Designing a minibinder against a Noviherbaspirillum translational machinery protein

The starting design is a helical minibinder of 88 residues, modelled against a translational machinery protein from Noviherbaspirillum, or possibly one domain of it.

Target sequence: MPSNQVVVWIDYDQACVSRFDSARVKTETIKTYAPAAGASKTVRSIIAPDTARYFDDIARSISDADGILIVGPGFERLELLVHLRKGYPDVADRILALETVDDPSEEAMVPWAKKHFSDSPLPA

Starting design: SREIEELARELERLYDDQFELLEFIGINSERIEILREEGDEIYEEAERVEEEEEDEERAEEILEELYERMRRLMGDFLEIWQEARRRQ

Predicted starting complex, target first:
Amino acid sequence: MPSNQVVVWIDYDQACVSRFDSARVKTETIKTYAPAAGASKTVRSIIAPDTARYFDDIARSISDADGILIVGPGFERLELLVHLRKGYPDVADRILALETVDDPSEEAMVPWAKKHFSDSPLPA
Amino acid sequence: SREIEELARELERLYDDQFELLEFIGINSERIEILREEGDEIYEEAERVEEEEEDEERAEEILEELYERMRRLMGDFLEIWQEARRRQ
Repeated sequence: MPSNQVVVWIDYDQACVSRFDSARVKTETIKTYAPAAGASKTVRSIIAPDTARYFDDIARSISDADGILIVGPGFERLELLVHLRKGYPDVADRILALETVDDPSEEAMVPWAKKHFSDSPLPA
Repeated sequence: SREIEELARELERLYDDQFELLEFIGINSERIEILREEGDEIYEEAERVEEEEEDEERAEEILEELYERMRRLMGDFLEIWQEARRRQ
């Protein structure tokens, strides 16, 4: 039976949710609601409205995962972790690790999935 | 003043969030304790600036710097945890 293992690559703008199902990887993109690109550097970097809606969308997308890896280049990994621990503790209990990954591509996720989801069949 | 209030509230949120992160990583060490004390100092300075700094532009600059210091601190917590896991 295939394992439902998920890697969430997240930054300030979007999250790429990659599901590892037997020999297949399926990736969906969840966009933030915050106006990050158009705001001033100071306002954009500190005040990010609608971040909870963005994190809630991610939480719902991964609510059925057996194991979760959160990756990305920045602080959003930590913000998502805290959000899940406060509002979705059963989902948060399935988080295996947080890792630093700059590249959002599916190919960049595979080695990390292999490292953390040893029971799952993964693509080559 | 609204920007200052929002910055101060966001910094307080980060200060509170660090405790959630510390519970997640579950490591208690001298290095963690030093960083936790730095977090307390950041929060205390933020309160002082919000109460005492009359120049709003200056207060905003200081609070932004303290906010970024707190973010770096939380990144340091994560790094300590990742180092511990790599040794397993």

All structures and binding effects here are computed, and only experiments could confirm them.

The binder lays its first and third helices against the target. At one end, binder E6, L7 and Y67 meet the helix carrying target I46 and I47. In the middle, binder L14, R71 and M74 surround target F75, while binder L21 and L78 rest on the target's own L78. Binder D17, E20 and E23 form salt bridges with target K86 and R85. At the other end, binder F24, W81 and Q82 reach the target strand around L98.

Each candidate makes one swap in the template, meaning the best design so far.

1. Q: Binder D17, in helix 1, lies against target V82 and forms a salt bridge with target K86. Rate D17E for predicted binding: helps, hurts, or neutral? A: Hurts, badly. The candidate has no reliable docked arrangement, so the template stays. Glutamate keeps the charge but is one carbon longer, which suggests that this spot needs aspartate's short reach.

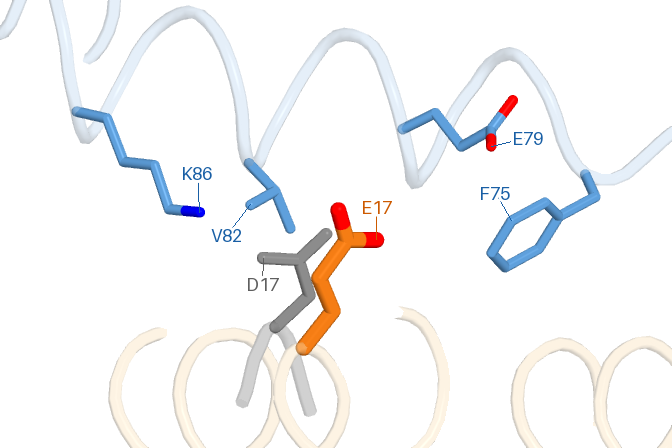
D17E near target F75, E79, V82 and K86, with the old side chain gray, the new one orange and target residues blue. Dashes in these pictures mark polar contacts in a single prediction; the text follows the consensus of the predictions, so the two can differ.

2. Q: Binder E10, in helix 1, only grazes target I46. Hypothetically, would E10A make predicted binding worse or better? A: Better, and the swap enters the template. A10 sits against target I47. A small nonpolar group probably suits these two isoleucines better than a carboxylate, which prefers water, and alanine also favors a helix.

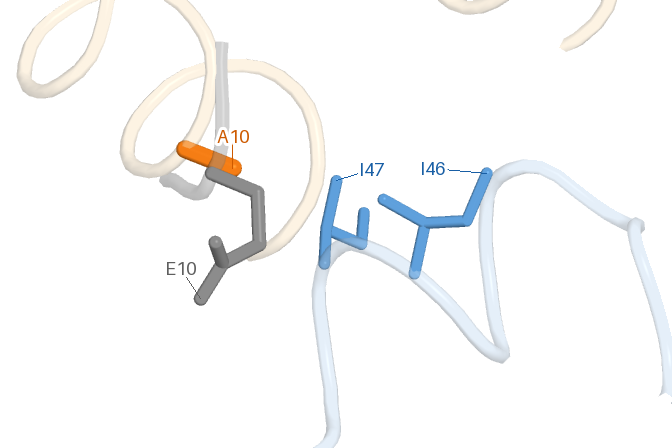
E10A beside target I46 and I47.

3. Q: Binder Q82, in helix 3, hydrogen-bonds to the backbone of target L98. Would the Q82E variant be expected to bind less well than the template? A: Yes, far less well, and it is dropped. E82 gains a salt bridge with target R77, but loses the backbone bond and sits near the negative target E99. Glutamine's amide can donate a hydrogen bond, which a charged glutamate cannot, and the new salt bridge apparently fails to compensate.

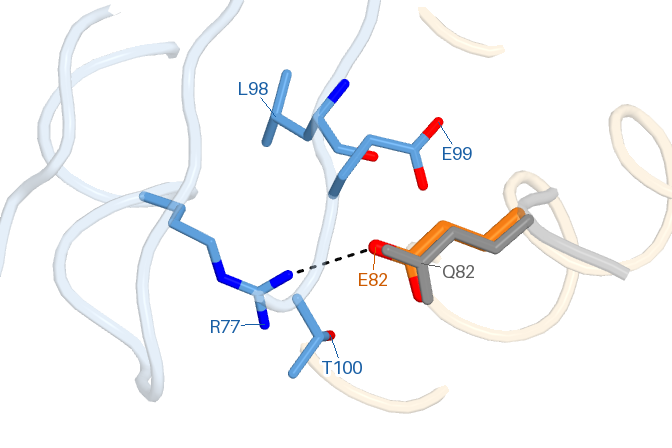
Q82E among target R77, L98, E99 and T100.

4. Q: Binder E44, in helix 2, makes no consistent contact with the target. Is E44R predicted to help, hurt, or be neutral? A: Neutral, so the template keeps E44. The arginine has no lasting partner on the target either, although binder E3 now touches target V43. The position is probably too far from the interface for its charge to matter.

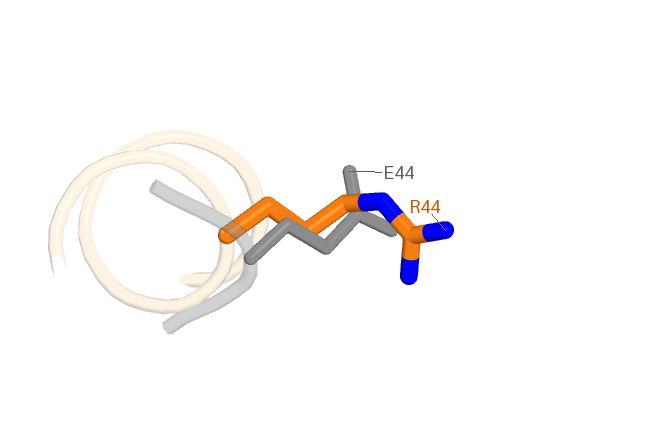
E44R, with no target residue near enough to be drawn.

5. Q: Binder E23, in helix 1, forms a salt bridge with target R85. Would E23D make modelled binding worse or better? A: Neither, and the template is unchanged. D23 makes the same salt bridge. The long, flexible target arginine can presumably meet either acid, so length matters less here than at binder position 17.

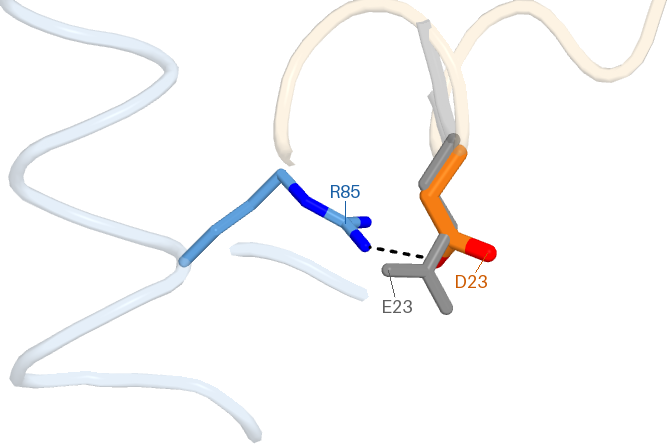
E23D next to target R85.

6. Q: Binder Y67, in helix 3, rests on target V43 in the current template. Would the Y67W variant be predicted to bind less well? A: Yes, by a wide margin, and Y67 stays. No dependable placement on the target emerges. Tryptophan's double ring may be too bulky for the space beside this target helix, though there are no trustworthy contacts to check that against.

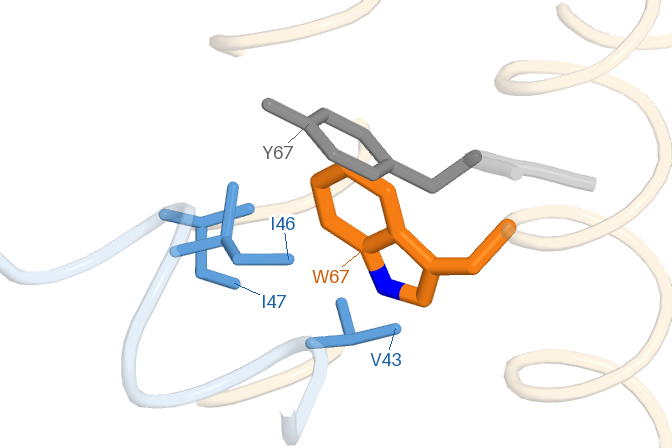
Y67W, with the variant laid onto the earlier design's pose, near target V43, I46 and I47.

7. Q: Binder L21, in helix 1, presses against target L78. Rate L21A for computed binding: helps, hurts, or neutral? A: Hurts severely, so the leucine remains. The model no longer docks the binder with confidence. Trimming leucine to a methyl group likely leaves a hollow in the hydrophobic middle of the interface.

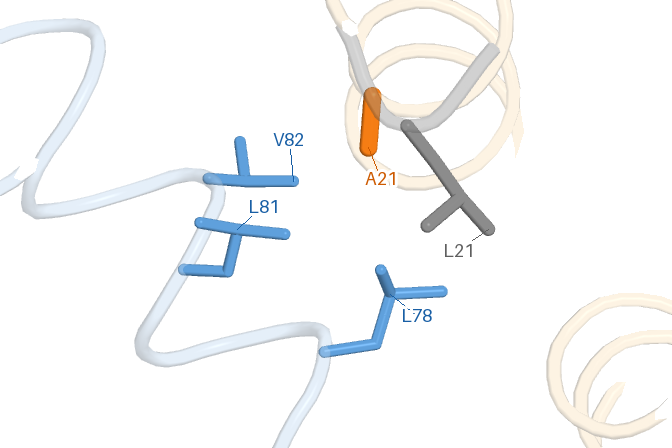
L21A facing target L78, L81 and V82.

8. Q: Binder E6, in helix 1, now just brushes target I47. Hypothetically, would E6I make predicted binding worse or better? A: Worse, and it is set aside. I6 contacts target V43, I46 and I47, and binder E64 picks up target T42, so the contacts do not explain the decline. One possibility is that isoleucine, branched close to the backbone, fits this stretch of helix less comfortably.

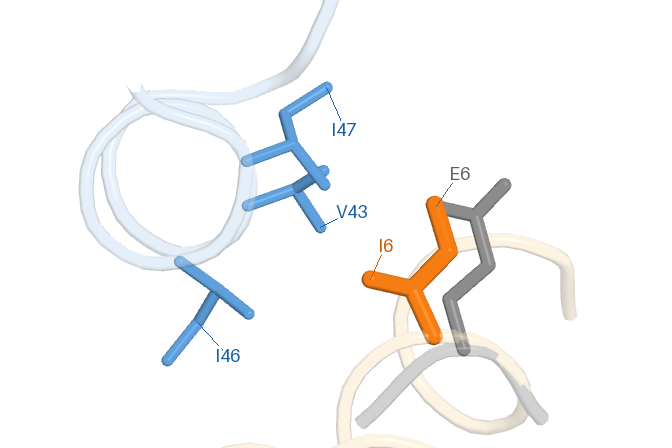
E6I alongside target V43, I46 and I47.

9. Q: Binder L78, in helix 3, touches both target L78 and target L98. Would the L78A variant be expected to bind less well than the template? A: Yes, much less well, and it is not kept. A78 still meets target L78 but no longer reaches target L98, which binder F24 also loses. Binder Q82 now leans on target L98, and binder R85 hydrogen-bonds to the backbone of target L96. These additions seem unable to replace a leucine that spans the target's helix and strand.

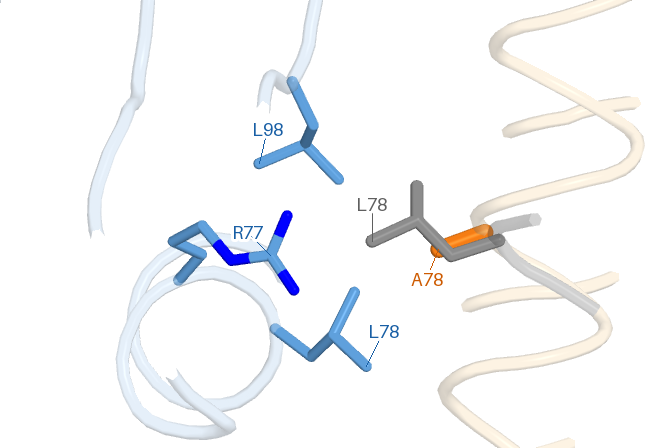
L78A near target R77, L78 and L98.

10. Q: Binder E68, in helix 3, has no regular contact with the target. Does E68P help, hurt, or leave predicted binding alone? A: Hurts greatly, and E68 is retained. P68 has no steady contact either, but the binder shifts on the target. Proline lacks the backbone NH that a helix needs, so it probably distorts the helix carrying binder Y67, R71 and M74.

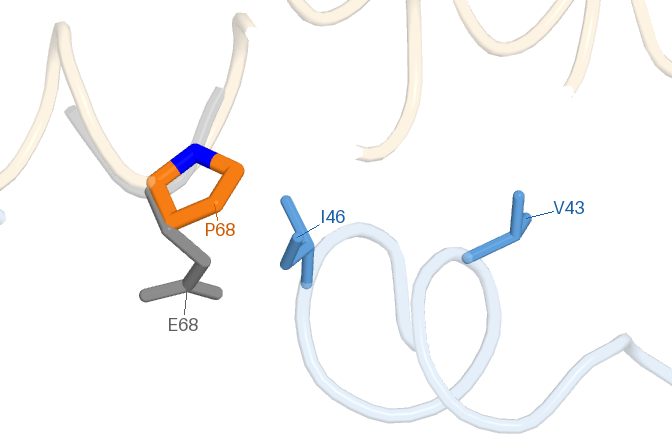
E68P with target V43 and I46.

11. Q: Binder R85, in helix 3, hydrogen-bonds to target H116. Would R85A make computed binding worse or better? A: Far worse, so the arginine stays. The candidate finds no convincing position on the target. Alanine has neither the reach nor the hydrogen-bond donors of arginine, which suggests that this polar link helps secure the end of helix 3.

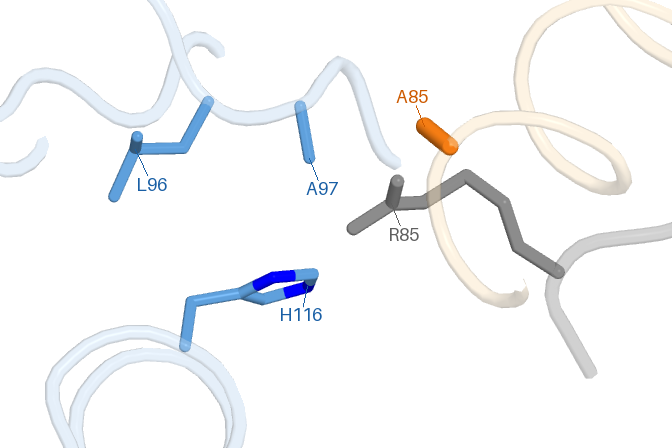
R85A, with the variant laid onto the earlier design's pose, near target L96, A97 and H116.

12. Q: Binder Q18, in helix 1, keeps no stable contact with the target. Would the Q18M variant be predicted to bind less well than the template? A: Yes, less well, and it is discarded. M18 merely skims target L78, and the binder changes position. Binder A10 gains target I46, and binder L21 gains target L81 and V82. However, binder D17 loses its salt bridge to target K86, and binder E20 loses both target V82 and its salt bridge to target R85. The extra packing appears not to be worth those losses.

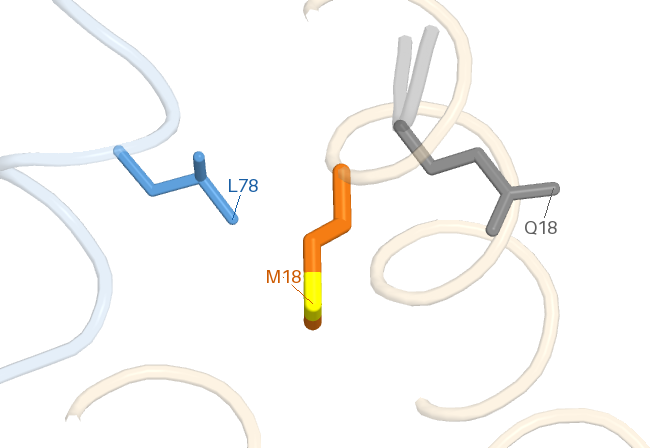
Q18M beside target L78.

13. Q: Binder Q82, in helix 3, still holds its hydrogen bond to the backbone of target L98. Rate Q82K for predicted binding: helps, hurts, or neutral? A: Hurts heavily, and the template keeps Q82. K82 makes only glancing contact with target L98 and E99, while binder L7 gains target I46. Both charged replacements lose the backbone bond, which points to the neutral amide as the thing this site needs.

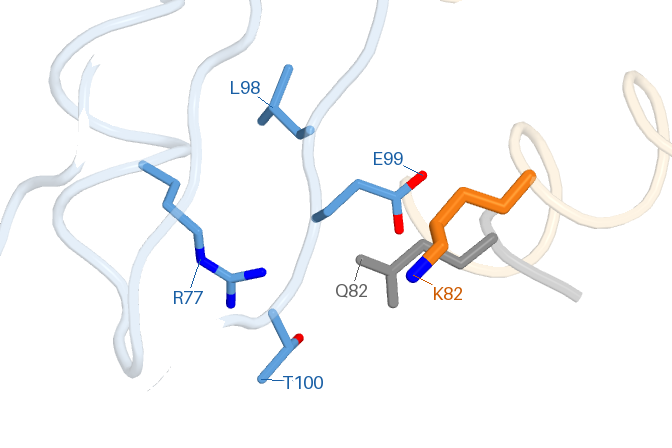
Q82K among target R77, L98, E99 and T100.

14. Q: Binder A10, in helix 1, sits against target I47. Hypothetically, would A10G make modelled binding worse or better? A: Much worse, so alanine remains. G10 hardly reaches target I46, the binder moves, and binder R85 gains a hydrogen bond to the backbone of target L96. Glycine removes the methyl group and tends to loosen helices. Taken with E10A, this suggests that the position wants a small nonpolar side chain.

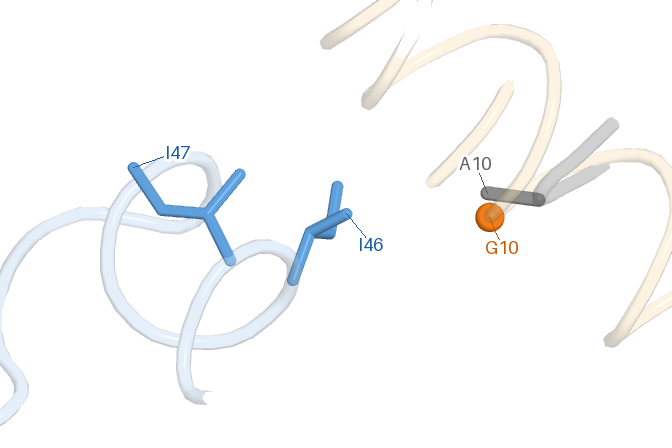
A10G beside target I46 and I47.

15. Q: Binder I25, in helix 1, has no persistent contact with the target. Would the I25F variant be expected to bind less well than the template? A: No, it is predicted to bind better, and the swap joins E10A in the template. F25 reaches target L81, as binder L21 now does too, although binder F24 loses target L98. The longer aromatic side chain likely covers hydrophobic surface that isoleucine cannot reach.

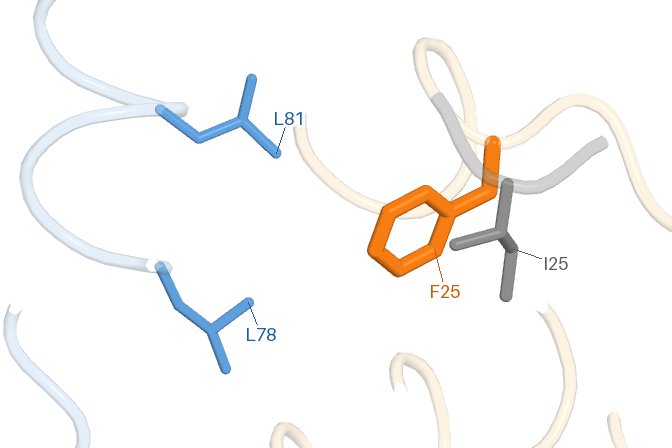
I25F near target L78 and L81.

16. Q: Binder E64, in helix 3, lies against target V43. Is E64V predicted to help, hurt, or be neutral? A: Helps, and the template takes it on. V64 settles against target I46, which binder A10 now contacts as well. As with E10A, replacing an acid with a compact nonpolar group probably suits this greasy face of the target helix.

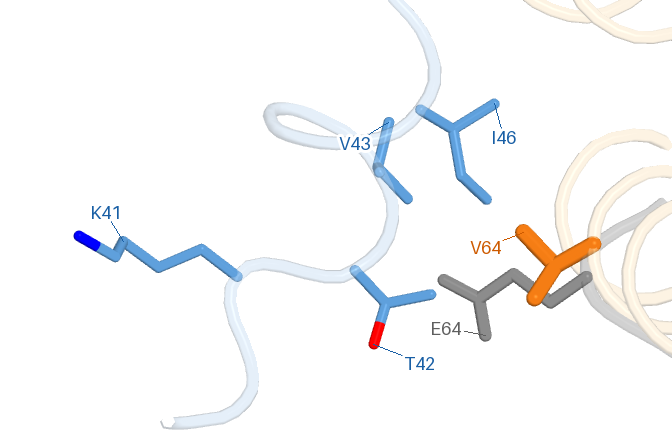
E64V near target K41, T42, V43 and I46.

17. Q: Binder F24, in helix 1, nestles against target L81, R85 and I95. Would F24H make predicted binding worse or better? A: Far worse, and F24 stays. H24 keeps target L81 and R85 and adds a hydrogen bond to that arginine, but loses target I95. Binder E23 also stops packing against target R85, and binder W81 loses target A97. The smaller, more polar ring seems a poor filler for this largely hydrophobic pocket.

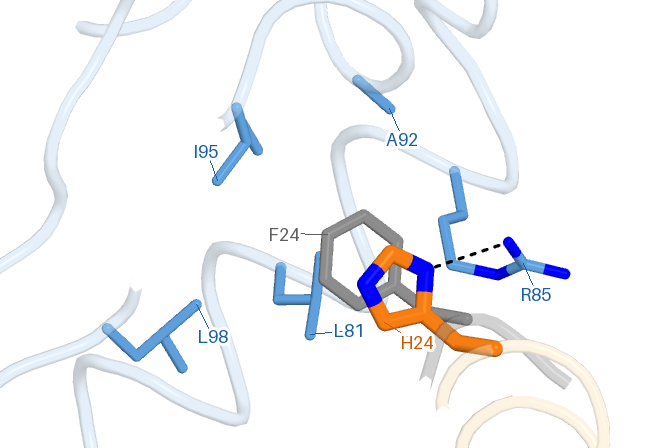
F24H amid target L81, R85, A92, I95 and L98.

The best design overall is E10A/I25F/E64V. It is predicted to bind far better than the starting design, and its interface is modelled with confidence.

Final design: SREIEELARALERLYDDQFELLEFFGINSERIEILREEGDEIYEEAERVEEEEEDEERAEEILVELYERMRRLMGDFLEIWQEARRRQ

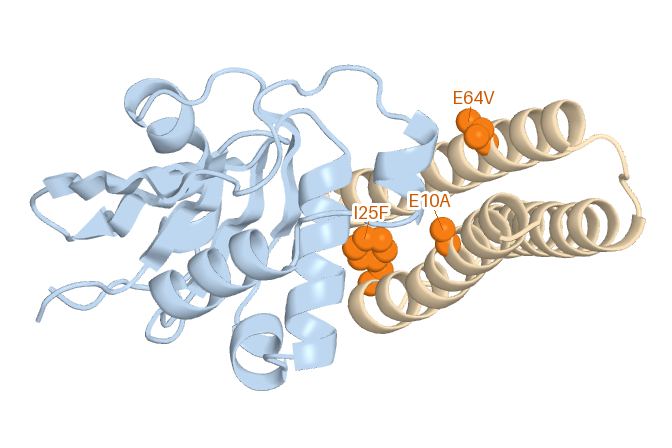
The whole final complex, with the target pale blue, the binder pale orange and the side chains that differ from the start as orange spheres.

The predictions favor a broad hydrophobic contact with carefully matched side chains. Against the helix bearing target I46 and I47, they favor compact nonpolar residues, alanine at binder position 10 and valine at 64, with tyrosine kept at 67. Binder L21 and L78 supply leucine-sized bulk over target L78 and L98, while phenylalanines at 24 and 25 cover target L81, with F24 extending to target I95. Binder L14, R71 and M74 enclose target F75, and binder W81 lies on the target strand, but no swap tests these four.

Around that core, the models favor aspartate at binder position 17 for target K86, either acid at 23 for target R85, glutamine at 82 for the backbone of target L98, and arginine at 85, which in the final design bonds to the backbone of target L96. They disfavor shrinking the core leucines, histidine at 24, tryptophan at 67, either charge at 82, and helix breakers such as glycine at 10 or proline at 68. Added hydrophobic contact is not always enough: isoleucine at 6 and methionine at 18 both touch more of the target, yet are predicted to weaken binding.